# Replacements in a minibinder against Trypsin-6

The target was Trypsin-6 from Mirini, possibly one domain of it: MIFCTTLITSFLLASFVQGGDPVSTIPIKRAPYKILIVQRFNKTQVIGTGAILNSQWVITTASTIIKFKSKPHSLMIRSGSGTYNQGGGLHEVDKIVIHSDFHEASSNQHLGKGNLALLKIFFSFHPSLTVAQIPTPHHVTTENTTAHIVAWPIVSGKNTKALKVESTRTVNWEKCQELYSSKTTLDITTLCTQKLSMKAQEGNALISRAKLIGLLISPNSLKMEFGVDVYVDTASYKLWIDEIIAGS

The starting minibinder was: SYDSLSPEQQEFYEAFLRGSDVEESLAQLADPENRRRASPELVEVFELAQADPALFQRIRASRAAEE

All structures and effects on binding described here were predicted by computation, not measured.

## Round 1: R37->K

The binder with R37->K was predicted to bind more weakly, so the starting design stayed as the parent sequence. Like arginine, lysine at this helix 3 position formed a salt bridge with target D94 and lay against target F122. Elsewhere, binder F16 lost touch with target H91. Arginine's broad, flat tip may have suited the site better, but the local contacts did not explain the difference.

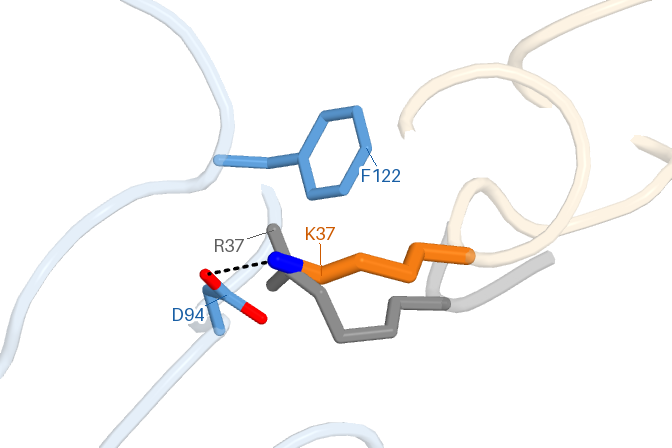
R37->K beside target D94 and F122, with the old side chain gray, the new one orange and target residues blue. In every panel, a dashed line is a polar contact in that particular model; some don't hold up in repeat predictions, and the text doesn't count them.

## Round 2: E24->P and Q28->G

The calculation strongly disfavored E24->P with Q28->G, and the pair was dropped. In helix 2, E24 had hydrogen-bonded to target S124 and Q28 had rested on target F123. The variant could not be placed reliably on the target. Both replacements removed a contacting side chain, and proline and glycine can each destabilize a helix, so either could have been responsible.

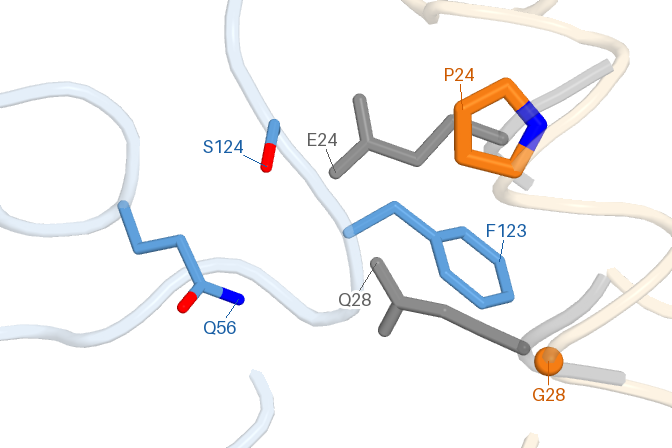
E24->P and Q28->G with target Q56, F123 and S124.

## Round 3: R63->M

With R63->M, predicted binding was much weaker, and the parent sequence was kept. R63 in helix 5 had leaned against target H126, whereas the methionine variant had no dependable binding mode. Methionine keeps a long, flexible chain, which suggested that arginine's charge or its flat guanidinium group mattered beside the histidine ring.

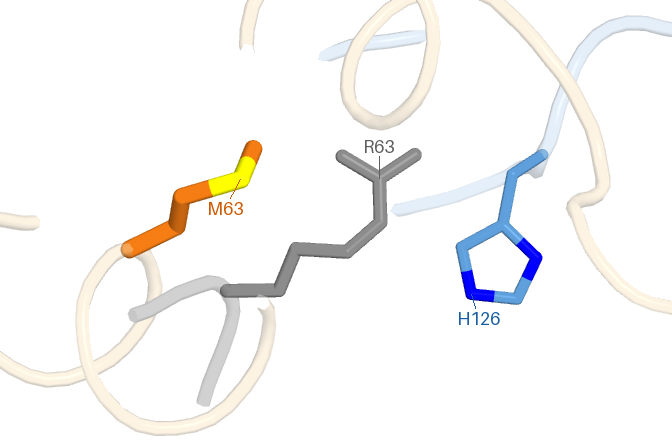
R63->M laid onto the earlier design's pose, next to target H126.

## Round 4: F16->L

F16->L was favored by the calculation and became part of the parent sequence. From helix 1, phenylalanine had touched target M76, L90 and H91, while leucine reached only L90. Binder S20 gained contact with target F123, but two hydrogen bonds from the binder's backbone disappeared, G19 to target H91 and S39 to target E92. The smaller hydrophobic side chain may have let the helix settle more comfortably, though the contacts alone did not account for the gain.

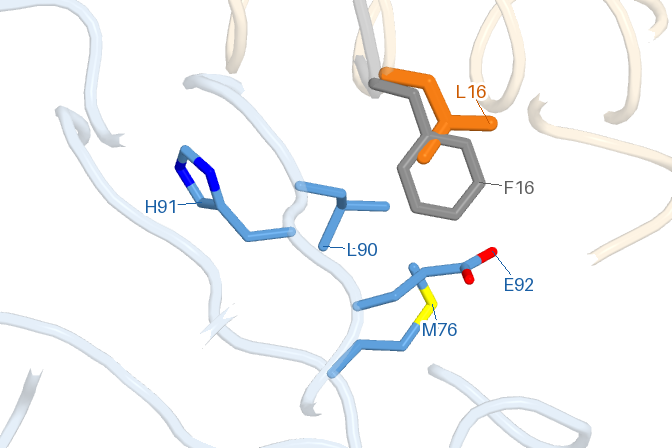
F16->L with target M76, L90, H91 and E92.

## Round 5: G19->S

The G19->S variant was predicted to bind far more weakly and was set aside. G19 in helix 1 had made a backbone-to-backbone hydrogen bond with target H126, and with serine there the model of the complex became uncertain. So close an approach probably left little room for a side chain, or required a backbone shape that glycine adopts most easily.

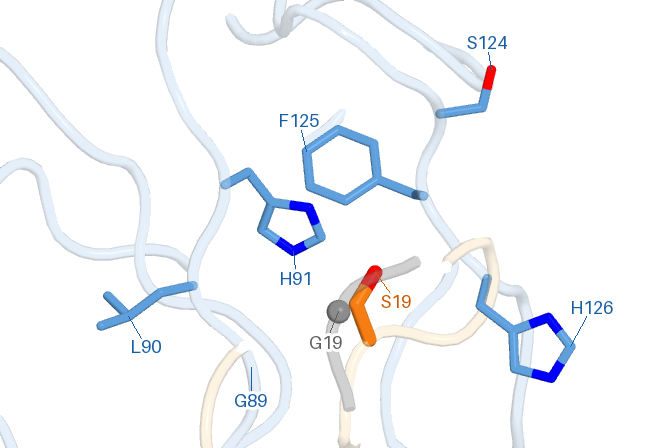
G19->S laid onto the earlier design's pose, among target L90, H91, F125 and H126.

## Round 6: A15->Y

A15->Y was heavily disfavored by the calculation, leaving the parent sequence unchanged. Alanine in helix 1 had sat against target L90 and shared a backbone hydrogen bond with it. Tyrosine preserved both interactions and extended to target G87 and G88, but binder L16 lost its contact with L90. The bulky ring may have disturbed the seating of the helix, despite touching more of the target.

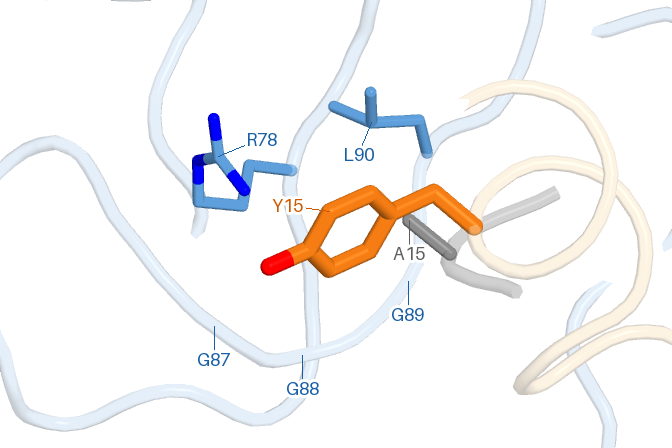
A15->Y with target R78, G87, G88 and L90.

## Round 7: F12->Y and E41->T

Together, F12->Y and E41->T were predicted to bind more tightly, and both entered the parent sequence. Tyrosine in helix 1 covered the same target residues as phenylalanine had: K43, M76 and L90. In helix 4, threonine gave up the salt bridge from E41 to target R40 and only grazed target E92. The added hydroxyl may have suited the polar edge of the patch, or removing a negative charge near E92 may have helped. Neither replacement was tested alone.

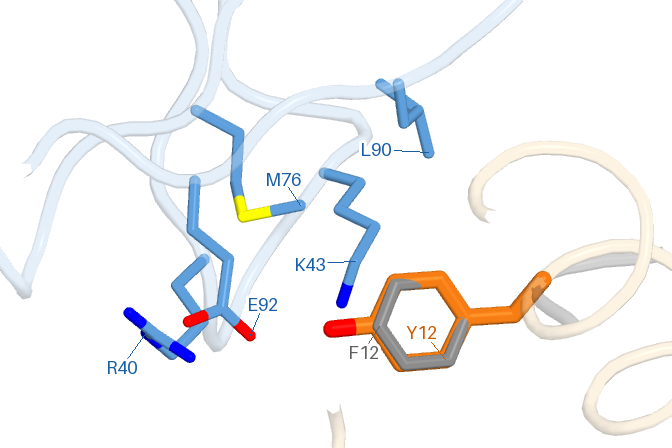
F12->Y with target R40, K43, M76, L90 and E92.

## Round 8: A38->V

Predicted binding fell sharply with A38->V, which was not kept. Both alanine and valine at this loop position touched target F122. With valine, however, binder L42 lost F122, and the hydrogen bonds from binder G19 and S20 to the backbone of target H126 and S124 were gone. The branched side chain probably acted as a wedge, shifting the binder along this stretch of the target.

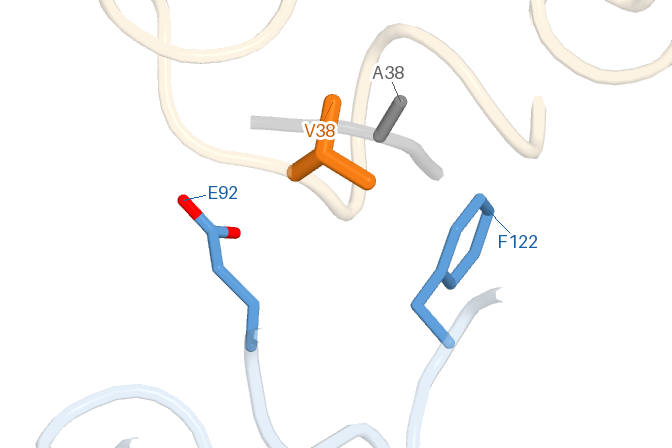
A38->V beside target E92 and F122.

## Round 9: E66->A

The calculation was essentially indifferent to E66->A, and the parent sequence retained E66. Near the end of helix 5, glutamate had only brushed target G88 and T130, and alanine kept just a faint contact with T130. This peripheral side chain seemed to contribute little.

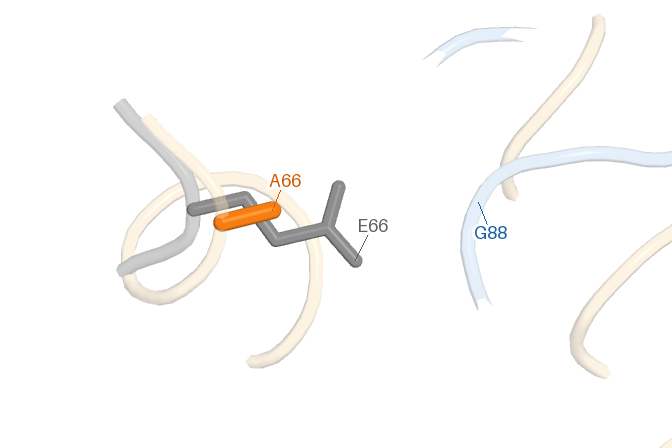
E66->A near target G88.

## Round 10: S25->D and Q28->H

Combining S25->D with Q28->H gave much weaker predicted binding, and neither was carried forward. Both helix 2 residues had lain against target F123, and no trustworthy arrangement emerged for the variant. Aspartate would be costly to bury against a phenyl ring, and histidine might fit less readily than flexible glutamine, but their effects could not be separated.

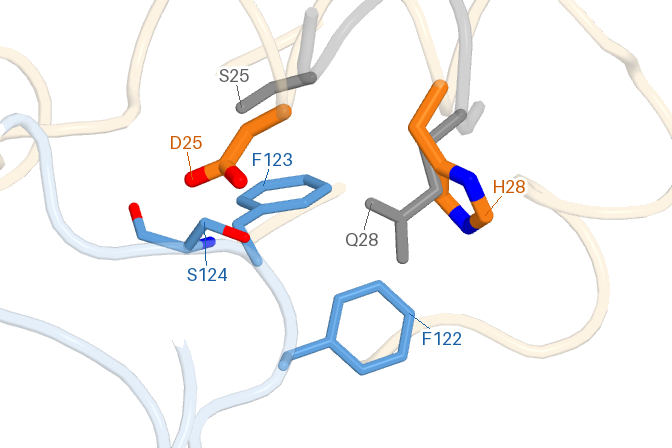
S25->D and Q28->H laid onto the earlier design's pose, with target F122, F123 and S124.

## Round 11: L16->K and E67->K

The pair L16->K and E67->K was strongly disfavored by the calculation and was discarded. L16 had made a hydrophobic contact with target L90, while the terminal E67 had only skimmed target S128 and L129. The variant's position on the target was unresolved. A charge at position 16, where both earlier residues had been nonpolar, seemed the likelier cause, although the change at the terminus could have contributed.

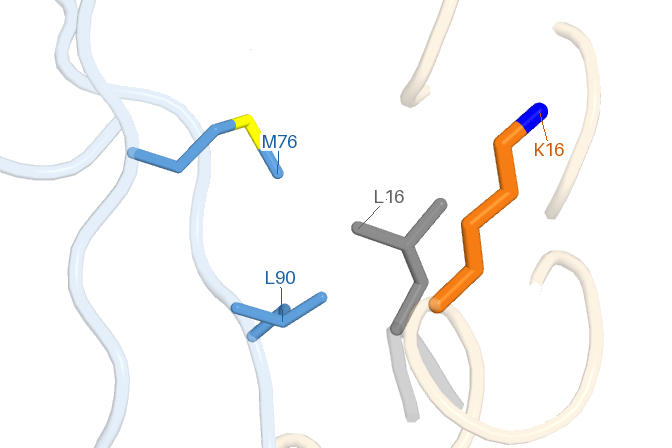
L16->K laid onto the earlier design's pose, beside target M76 and L90.

## Round 12: Y12->A

Y12->A was predicted to weaken binding greatly, so tyrosine stayed. Its ring had spanned target K43, M76 and L90, and without it the calculation found no convincing complex. Since phenylalanine had covered the same residues, the important feature was probably a large aromatic surface, which alanine's methyl group could not supply.

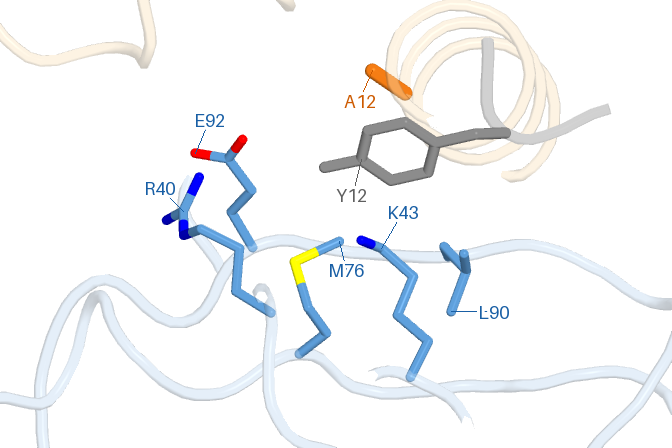
Y12->A laid onto the earlier design's pose, with target K43, M76, L90 and E92.

## Round 13: F46->I

The calculation disfavored F46->I, and the parent sequence stood. F46 in helix 4 had met target F123, whereas isoleucine made no consistent contact with the target. Binder S20 lost its interactions with target F123 and S124, and binder R63 left target H126. New hydrogen bonds appeared from binder D21 to the target S124 backbone, and from binder Q28 to target Q56 and the F123 backbone. These apparently did not compensate for the looser enclosure of F123.

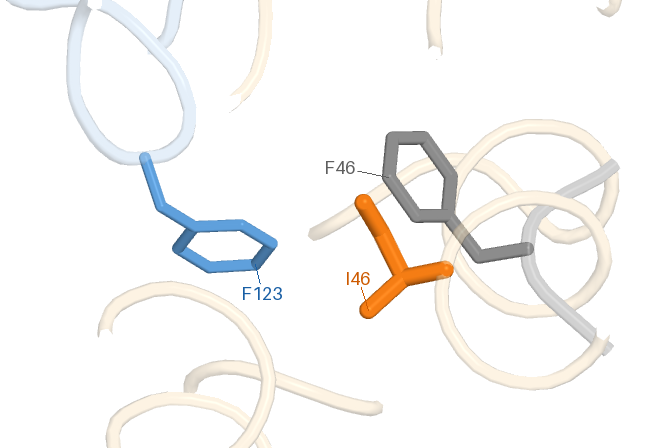
F46->I beside target F123.

## Round 14: Q28->N and L42->Q

Far weaker binding was predicted for Q28->N with L42->Q, and both were rejected. Q28 had touched target F123, and L42 in helix 4 had nestled against target E92, F122 and F123. The variant could not be positioned with any certainty. A polar amide in place of leucine plausibly spoiled the hydrophobic contact with the two rings, though the shorter reach of asparagine may also have mattered.

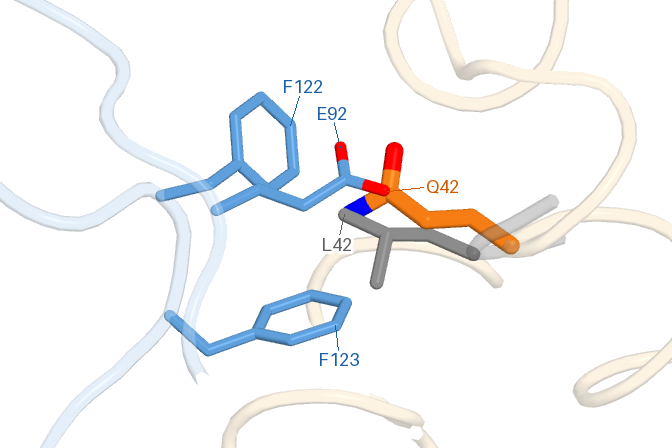
L42->Q laid onto the earlier design's pose, with target E92, F122 and F123.

## Round 15: E67->I

E67->I left predicted binding about the same and was not adopted. Where the terminal glutamate had made glancing contacts with target S128 and L129, isoleucine settled against L129, and binder R18 gained contact with target G88. A hydrophobic contact at a presumably mobile chain end seemed to be worth little.

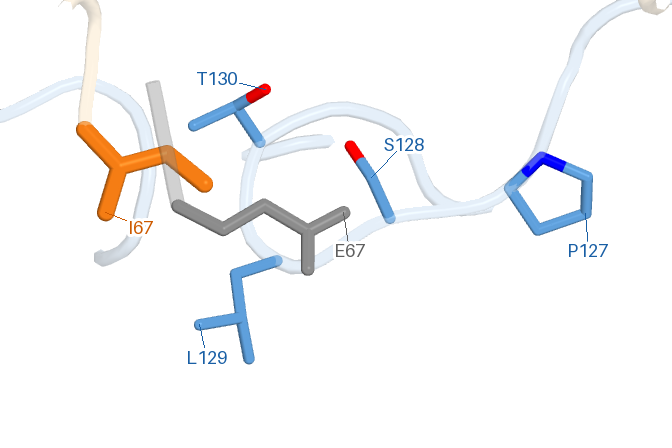
E67->I with target P127, S128, L129 and T130.

## Round 16: S20->P

S20->P was disfavored by a wide margin in the calculation, so serine remained. In the loop after helix 1, S20 had touched target F123 and hydrogen-bonded to the backbone of target S124. The proline variant had no well-defined placement. Proline has neither a hydroxyl nor a backbone NH to donate a hydrogen bond, and its rigid ring may also have distorted the turn beside binder G19.

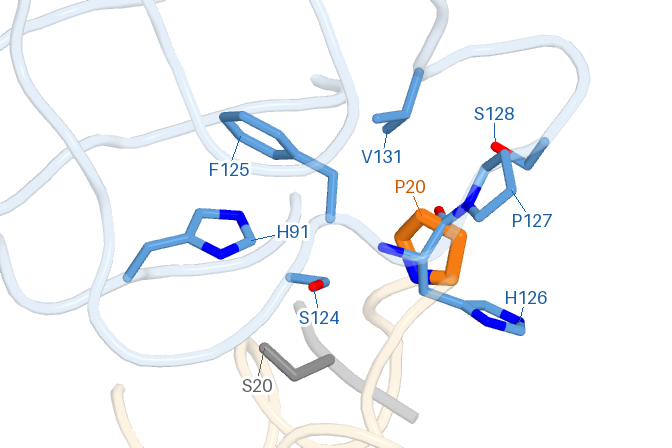
S20->P laid onto the earlier design's pose, with target H91, S124, F125 and H126.

## Round 17: A15->W

The binder carrying A15->W was predicted to bind much more weakly and did not replace the parent sequence. Tryptophan kept alanine's contact and backbone hydrogen bond with target L90, and binder Y12 gained a hydrogen bond to target E92. However, binder R18 and S20 lost their hydrogen bonds to the backbone of target G88 and S124. As with tyrosine, a large ring here appeared to be accommodated at the expense of neighboring interactions.

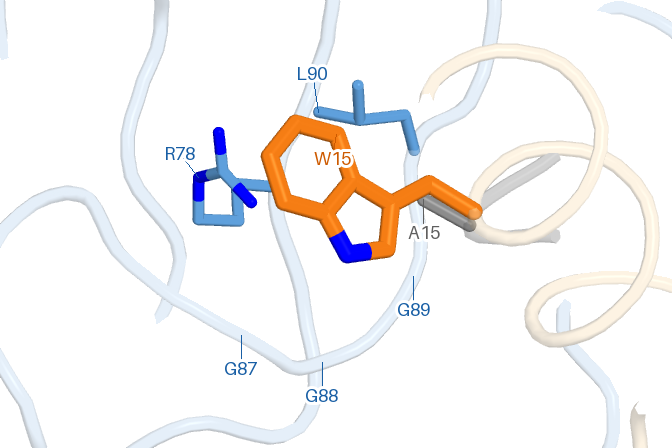
A15->W with target R78, G87, G88 and L90.

## The final design

The best design of the run had this sequence: SYDSLSPEQQEYYEALLRGSDVEESLAQLADPENRRRASPTLVEVFELAQADPALFQRIRASRAAEE

It carried F12->Y, F16->L and E41->T. The calculation favored it strongly over the starting design and modelled its interface with confidence.

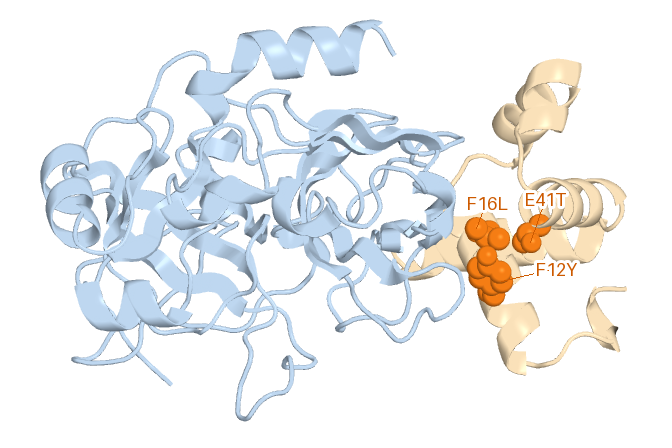
The final complex, with the target pale blue, the binder pale orange and the side chains that differ from the start as orange spheres.

## What this target wants from a binder

The predictions favored covering two largely hydrophobic patches. At target M76 and L90, helix 1 did best with an aromatic residue at binder position 12, a small alanine at 15 and leucine at 16. Around target F122 and F123, the preferred binder had a compact A38 and an aromatic F46, alongside the nonpolar L29 and L42. Binder S25 and Q28 also lined F123, though they and L42 were changed only in pairs, and L29 was never varied.

Close backbone contacts appeared to hold these patches in register: binder A15 with target L90, R18 with G88, G19 with H126 and S20 with S124. Glycine at 19 and serine at 20 were preferred to the alternatives tried. So was arginine at both 37, beside target D94 and F122, and 63, beside target H126.

The calculation argued against adding bulk at binder positions 15, 19 and 38, removing the rings at 12 and 46, and placing proline at 20. Less directly, it warned against burying charged or polar groups on either hydrophobic patch. Single replacements at 66 and 67 made little predicted difference, and throughout the run a close fit seemed to matter more than extra contacts.